# Editing a minibinder against a Mycobacteroides DUF732 protein

The target is a DUF732 domain-containing protein from Mycobacteroides.

Target sequence: MGLVTAGVLAVGVACAPPANADPIAEDFVATNGWRICVDLDALPNFNGIKAIQVALAQRGYNQEQRGEIILLSVTDQCQRHIPLLKAYVDSKAPQRQGRAA

Starting binder sequence: SIFEIIILEILDFLQQGGSPAAARLVLRVLRTLLEKTGSLEEFERAVQRALDNSKEELRKKGYSPKIVREFRRLMRDTLRAVREERRRRAAA

Modelled complex:
Amino acid sequence: MGLVTAGVLAVGVACAPPANADPIAEDFVATNGWRICVDLDALPNFNGIKAIQVALAQRGYNQEQRGEIILLSVTDQCQRHIPLLKAYVDSKAPQRQGRAA
Amino acid sequence: SIFEIIILEILDFLQQGGSPAAARLVLRVLRTLLEKTGSLEEFERAVQRALDNSKEELRKKGYSPKIVREFRRLMRDTLRAVREERRRRAAA
């Protein structure tokens, strides 16, 4: 079928910076991502994540931006917290497989 | 949500020692595809197509072989997760 050109375009878009909320989240991560890591070091549990979520929401970041900021900050600067993030997201998405997920 | 699927796959990848640079690139790609598609089925096809074309396109842009391999691995894992979600919705 004639979708080959669409596939080339999709990969081209895939290699370029996205035009949506990512630039805003990435700017925050570059400037303030260390603070995310300090906060998680101080309270390395789900309540620490929730507190960060609240603080980011107060700055006006929507749900997707907050998720990206926390993910990228931890990814870039405090990978020791990756298991905590995974547990947190798993706890919020059990409806996909009931509790088997 | 499809966004939660993306986040879980990226976290699994990073937990297994995956490169942050590859994870960031995949996140950019998948967010773009999510915004340009209107259904899980369209998203799945877009991810498959991006995966199919990625080796040549990423090498042309100067990404290292390691980053290309990791990008393709994470995209493949995401595609698997999307297909599982489609099956789950079809059974519901």

However plausible, all structures and binding effects here are computed predictions, not measurements.

## Design 1: isoleucine in place of Glu4

Problem. Does the binder with isoleucine in place of Glu4 retain less predicted affinity than the parent sequence, meaning the best design so far?

Solution. No, it holds more. Glu4, on the binder's first helix, grazes target Lys92 and Ala93. Isoleucine also brushes target Val89, and the binder shifts, bringing its Gln15 against target Lys86. A nonpolar side chain probably suits the valine and alanine better. This becomes the parent sequence.

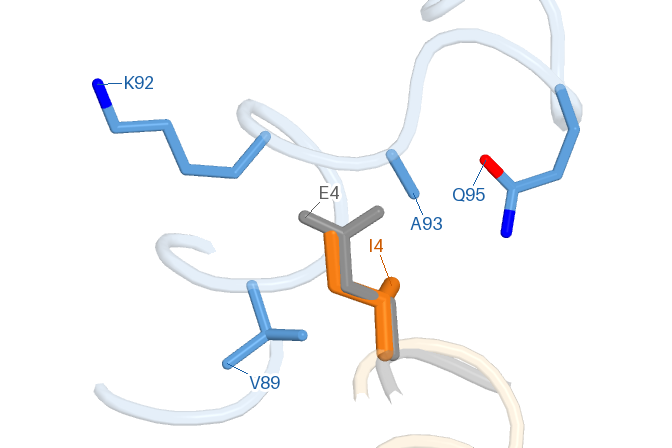
Isoleucine (orange) in place of Glu4 (gray), with target Val89, Lys92 and Ala93 (blue). These views use one predicted model apiece and draw its polar contacts as dashes; the description keeps to bonds found in a majority of the models.

## Design 2: arginine in place of Lys36

Problem. True or false: arginine in place of Lys36 would boost predicted affinity.

Solution. False; it stays about level. Lysine has no lasting target contact, and arginine, equally charged, only skims target Pro18. The edit is dropped.

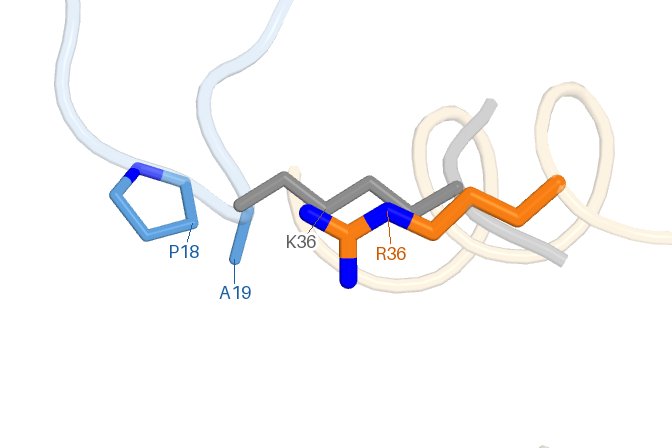
Arginine in place of Lys36, with target Pro18 and Ala19.

## Design 3: lysine in place of Leu27

Problem. Is lysine in place of Leu27 bad news for predicted binding?

Solution. Yes, it suffers badly. Leu27, on the binder's second helix, rests against target Glu68 and Leu72. With lysine, the binder cannot be placed reliably. Burying a charge against leucine probably costs more than the nearby glutamate repays. Leu27 stays.

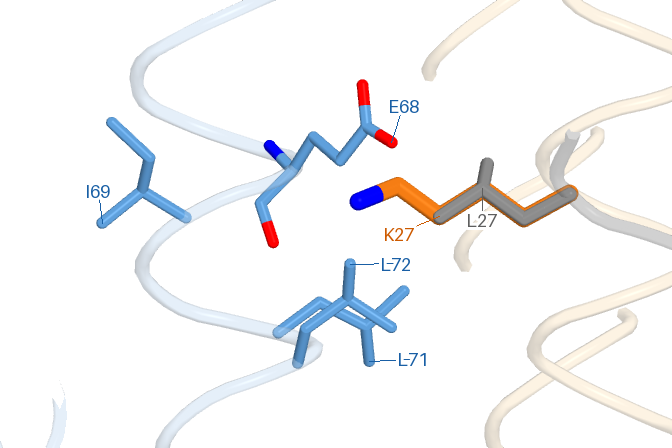
Lysine in place of Leu27, overlaid on the earlier pose, with target Glu68 and Leu72.

## Design 4: leucine in place of Gln15, arginine in place of Glu35

Problem. Does a binder carrying both Leu15 and Arg35 retain less predicted affinity than the parent sequence?

Solution. No, it holds more. Leu15 keeps glutamine's contacts with target Ile82 and Lys86 and adds the nonpolar Pro83. Where binder Glu35 grazes target Ala21 and Asp22, arginine forms a salt bridge with that aspartate. The binder shifts, its Thr32 meeting target Asn20 and its Arg24 losing a bridge to target Glu26. Either edit could explain the gain, and both enter the parent sequence.

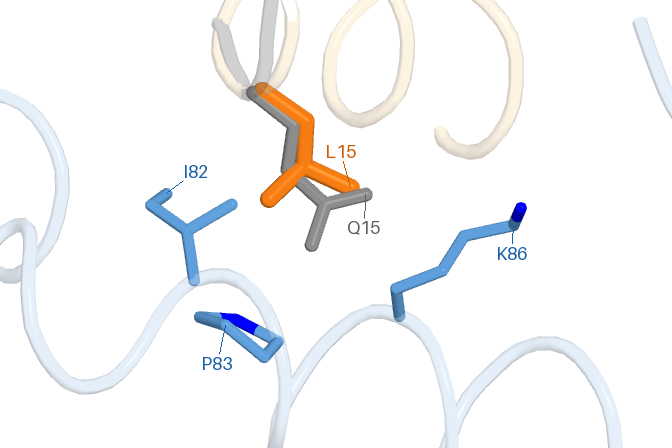
Leucine in place of Gln15, the old binder overlaid on the new pose, with target Ile82, Pro83 and Lys86.

## Design 5: histidine in place of Glu9, lysine in place of Leu11

Problem. True or false: His9 and Lys11 together would boost the binder's predicted affinity.

Solution. False; it falls steeply, leaving no dependable bound structure. In the parent sequence, Glu9 forms salt bridges with target Arg96 and Arg99, while Leu11 nestles among target Leu71, Leu85, Lys86 and Val89. Removing the acid or charging that oily pocket could each be responsible. Neither edit is kept.

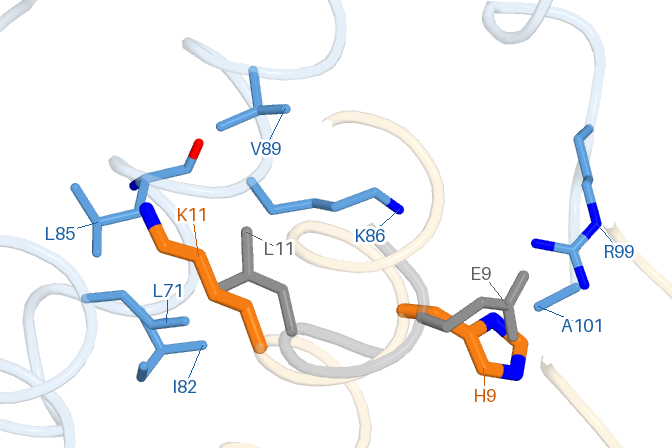
Histidine and lysine in place of Glu9 and Leu11, overlaid on the earlier pose, with target Leu71, Leu85 and Arg99.

## Design 6: glutamate in place of Ile4, glutamine in place of Leu15

Problem. Is restoring the binder's Glu4 and Gln15 bad news for predicted binding?

Solution. Yes, it suffers. Binder Ile4 now presses against target Lys92 and Ala93, whereas glutamate only brushes target Gln63, Val89 and Gln95. Glutamine loosens the contact with target Ile82, Pro83 and Lys86, and the binder shifts. Poorer nonpolar packing is a likely cause, though each edit's share is unknown. Both are dropped.

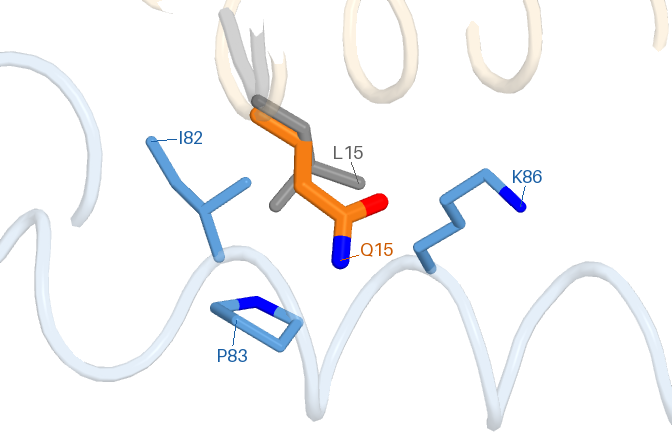
Glutamine in place of Leu15, with target Ile82, Pro83 and Lys86.

## Design 7: leucine in place of Tyr63

Problem. Does the Leu63 binder retain less predicted affinity than the parent sequence?

Solution. No, it retains about the same. Tyr63, in a binder loop, has no stable target partner, and leucine merely grazes target Val13, apparently too lightly to matter. Tyrosine stays.

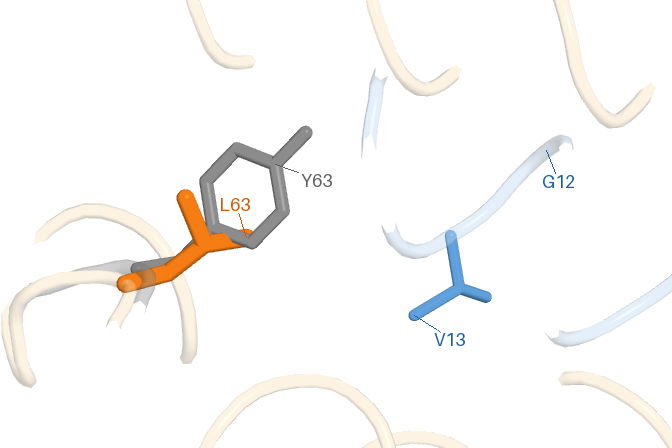
Leucine in place of Tyr63, with target Gly12 and Val13.

## Design 8: glycine in place of Asp77

Problem. True or false: glycine in place of Asp77 would boost predicted affinity.

Solution. False; it stays roughly level. Neither residue engages the target from this spot on the binder's fourth helix. The binder shifts and trades contacts elsewhere with no evident net effect. The edit is dropped.

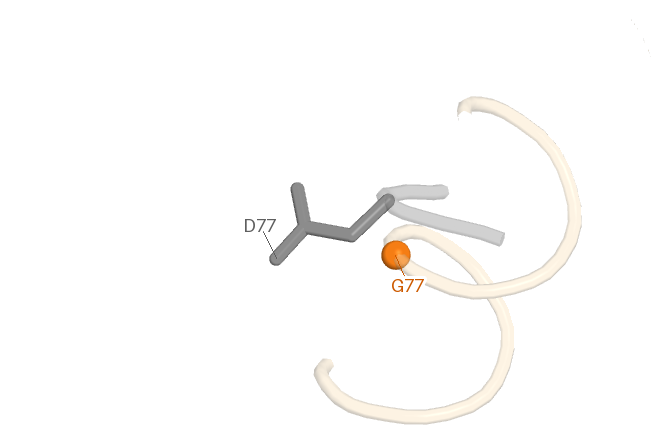
Glycine in place of Asp77, with no target residue near enough to draw.

## Design 9: asparagine in place of Arg24

Problem. Is asparagine in place of Arg24 bad news for predicted binding?

Solution. Yes, it suffers severely, and no trustworthy pose emerges. Arg24, on the binder's second helix, lies against target Leu72 and forms a salt bridge with target Asp76. Short, neutral asparagine presumably does neither job. Arginine stays.

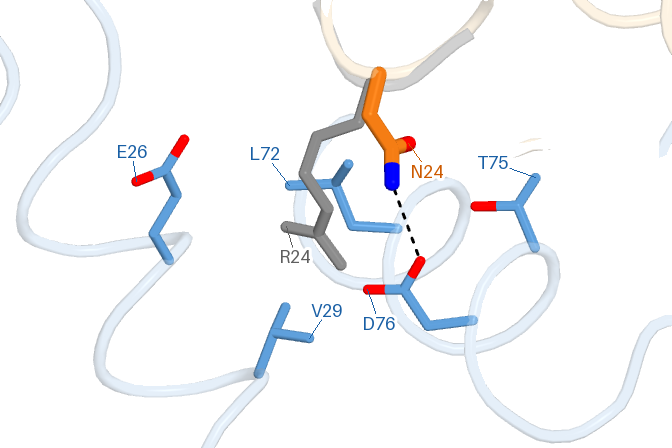
Asparagine in place of Arg24, with target Glu26, Leu72 and Asp76.

## Design 10: lysine in place of Leu27

Problem. With Leu15 and Arg35 now present, does the Lys27 binder retain less predicted affinity than the parent sequence?

Solution. Yes, far less. Leucine still covers target Glu68 and Leu72, and lysine again leaves the binder's placement uncertain. The repeat suggests this site needs a nonpolar side chain in either background. Leucine stays.

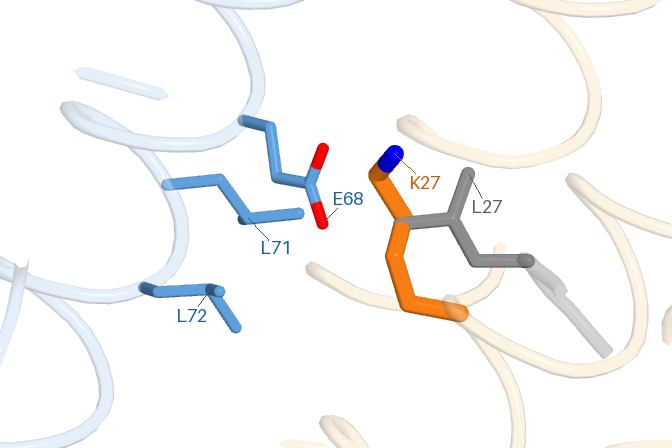
Lysine in place of Leu27, with target Glu68, Leu71 and Leu72.

## Design 11: leucine in place of Lys61

Problem. True or false: leucine in place of Lys61 would boost predicted affinity.

Solution. False; it hardly changes. Lys61, on the binder's third helix, touches target Cys15 in the starting design but has no lasting partner in the parent sequence. Leucine finds none either and is not kept.

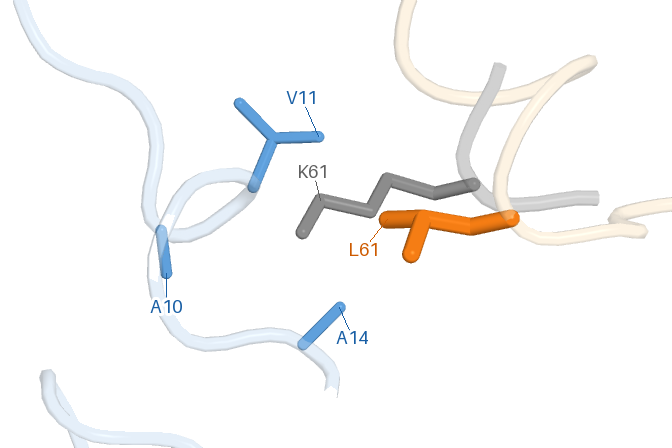
Leucine in place of Lys61, with target Ala10, Val11 and Ala14.

## Design 12: serine in place of Leu11

Problem. Is serine in place of Leu11 bad news for predicted binding?

Solution. Yes, it drops sharply, with no reliable pose. Small, polar serine probably leaves the space among target Leu71, Leu85, Lys86 and Val89 unfilled. Unlike design 5, this one isolates the importance of binder Leu11, which stays.

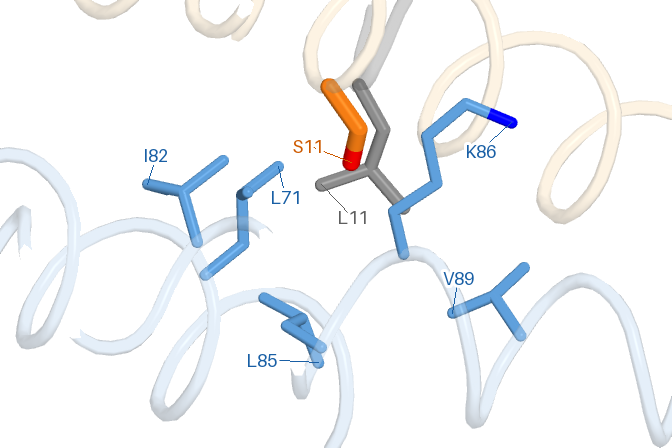
Serine in place of Leu11, with target Leu71, Leu85 and Val89.

## Design 13: leucine in place of Glu9

Problem. Does the Leu9 binder retain less predicted affinity than the parent sequence?

Solution. Yes, it retains less. Glutamate pairs with target Arg96 and Arg99, whereas leucine makes no persistent contact and the binder shifts. The lost charge attraction is the likely cost. Glutamate stays.

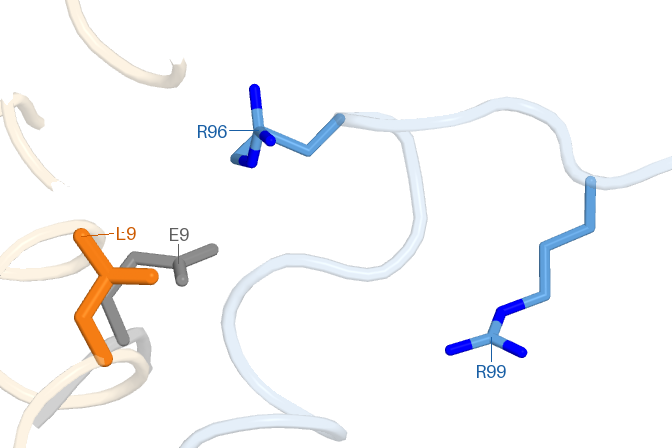
Leucine in place of Glu9, with target Arg96 and Arg99.

## Design 14: tryptophan in place of Leu8

Problem. True or false: tryptophan in place of Leu8 would boost predicted affinity.

Solution. True, it goes up. Leu8, on the binder's first helix, lies against target Lys86, Val89, Asp90 and Arg96. Tryptophan hydrogen-bonds to the aspartate while still covering the others. The binder shifts, its Arg28 meeting target Pro18 and its Asp12 losing a salt bridge with target Lys86. A broad ring with a hydrogen-bond donor may suit this partly polar surface. Trp8 joins the parent sequence.

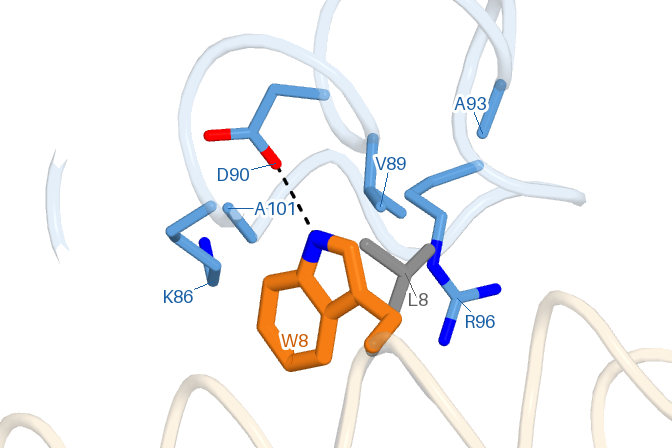
Tryptophan in place of Leu8, with target Lys86, Val89, Asp90 and Arg96.

## Design 15: methionine in place of Leu11

Problem. Is methionine in place of Leu11 bad news for predicted binding?

Solution. Yes, it suffers greatly, and the bound arrangement becomes uncertain. Leucine here contacts target Leu71, Ile82, Leu85, Lys86 and Val89. Methionine is also nonpolar but unbranched and more flexible, so the pocket seems to demand shape as well as hydrophobicity. Leucine stays.

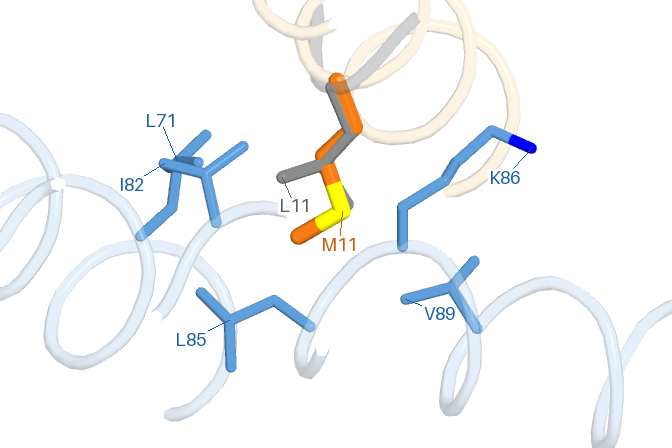
Methionine in place of Leu11, with target Leu71, Ile82, Leu85 and Val89.

## Design 16: arginine in place of Trp8

Problem. Does the Arg8 binder retain less predicted affinity than the parent sequence?

Solution. No, it holds more. Arginine gives up tryptophan's contacts with target Lys86 and Asp90, keeps Val89 and Arg96, adds Ala93 and hydrogen-bonds to the backbone of Pro94. As the binder shifts, its Ile4 meets target Ala93, its Ile5 meets target Pro94, and its Asp12 regains the bridge to target Lys86. These gains apparently outweigh the nearby positive charge of target Arg96. Arg8 enters the parent sequence.

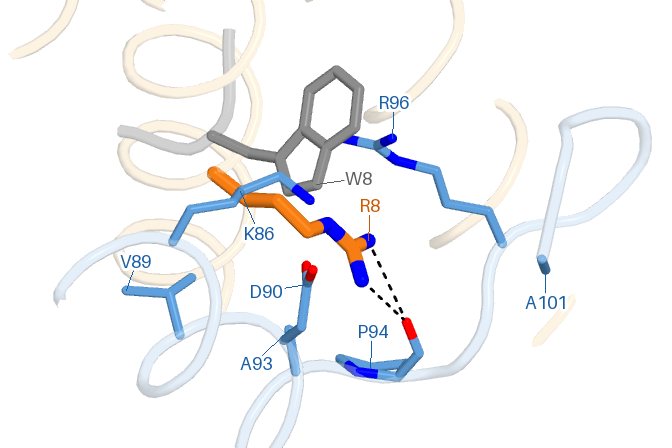
Arginine in place of Trp8, with target Val89, Ala93, Pro94 and Arg96.

## Design 17: methionine in place of Phe3, leucine in place of Arg8

Problem. True or false: Met3 and Leu8 together would boost the binder's predicted affinity.

Solution. False; it plunges. Methionine only skims target Glu64, on which phenylalanine rests. Leucine returns to target Lys86 and Asp90, but its side chain cannot hydrogen-bond to target Pro94. Either loss may contribute, and neither edit is kept.

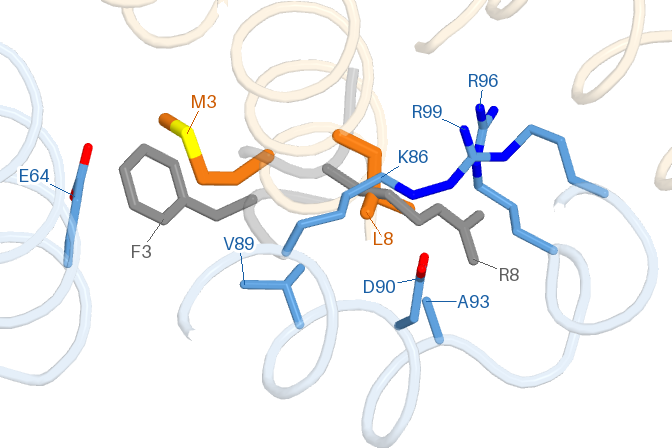
Methionine and leucine in place of Phe3 and Arg8, with target Glu64, Val89 and Arg96.

## Design 18: phenylalanine in place of Ile4

Problem. Is phenylalanine in place of Ile4 bad news for predicted binding?

Solution. Yes, it suffers. Isoleucine sits against target Val89 and Ala93, whereas the ring only brushes target Gln63 and Val89 in a shifted pose. It is probably too bulky to fit as closely. Isoleucine stays.

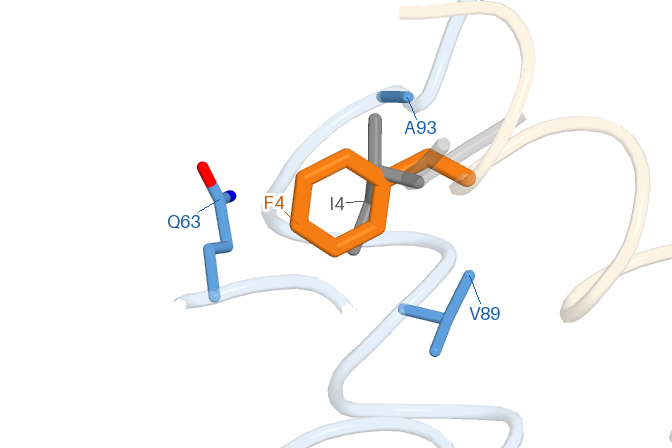
Phenylalanine in place of Ile4, with target Gln63, Val89 and Ala93.

## Design 19: leucine in place of Arg8, lysine in place of Asp77

Problem. Does a binder carrying Leu8 and Lys77 retain less predicted affinity than the parent sequence?

Solution. Yes, far less. Leucine contacts target Lys86, Val89 and Asp90 but lacks the hydrogen bond to target Pro94, and binder Ile4 leaves target Val89 and Ala93. Binder position 77 has no stable target contact either way and tolerates glycine, so losing arginine is the likelier cause, though it is not isolated. Both edits are dropped.

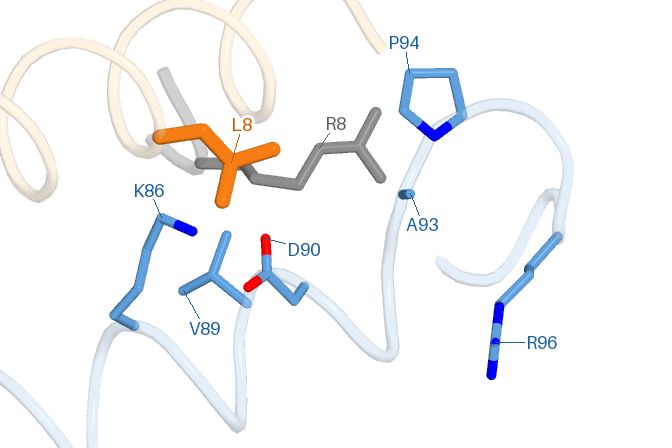
Leucine in place of Arg8, with target Val89, Ala93 and Pro94.

## What this target wants from a binder

Design 16 is the best overall, predicted to bind far better than the start. It carries the new residues Ile4, Arg8, Leu15 and Arg35.

Final binder sequence: SIFIIIIREILDFLLQGGSPAAARLVLRVLRTLLRKTGSLEEFERAVQRALDNSKEELRKKGYSPKIVREFRRLMRDTLRAVREERRRRAAA

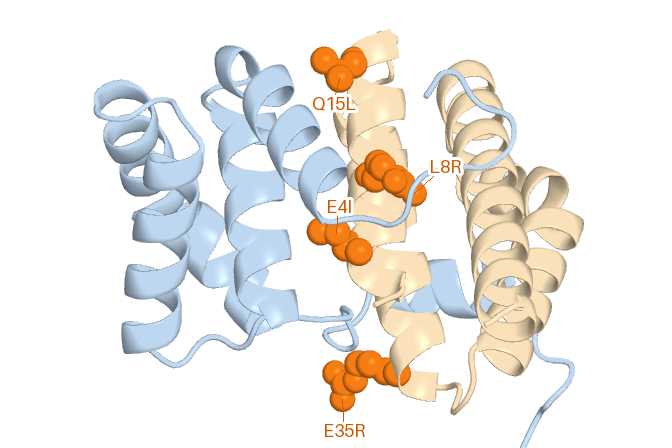
The final complex, with the target pale blue, the binder pale orange and side chains that differ from the start as orange spheres.

The predictions favor an interface carried by the binder's first two helices. At its center they want Leu11 in the pocket lined by target Leu71, Leu85 and Val89, binder Leu27 against target Leu72, and binder Arg24 paired with target Asp76.

Along the first helix, they favor a compact, branched nonpolar residue at position 4 and an acid at position 9 facing target Arg96. Position 8 does best with a long side chain that both packs and donates a hydrogen bond, with arginine ahead of tryptophan and tryptophan ahead of leucine. Binder Leu15 and Arg35 are supported only as a pair, and the latter's salt bridge is absent from the final model.

The predictions argue against lysine, serine or even methionine at binder position 11, lysine at 27, removing the charge at 9 or 24, and phenylalanine at 4. The single edits at 36, 61, 63 and 77, which have little or no target contact, bring no clear predicted gain.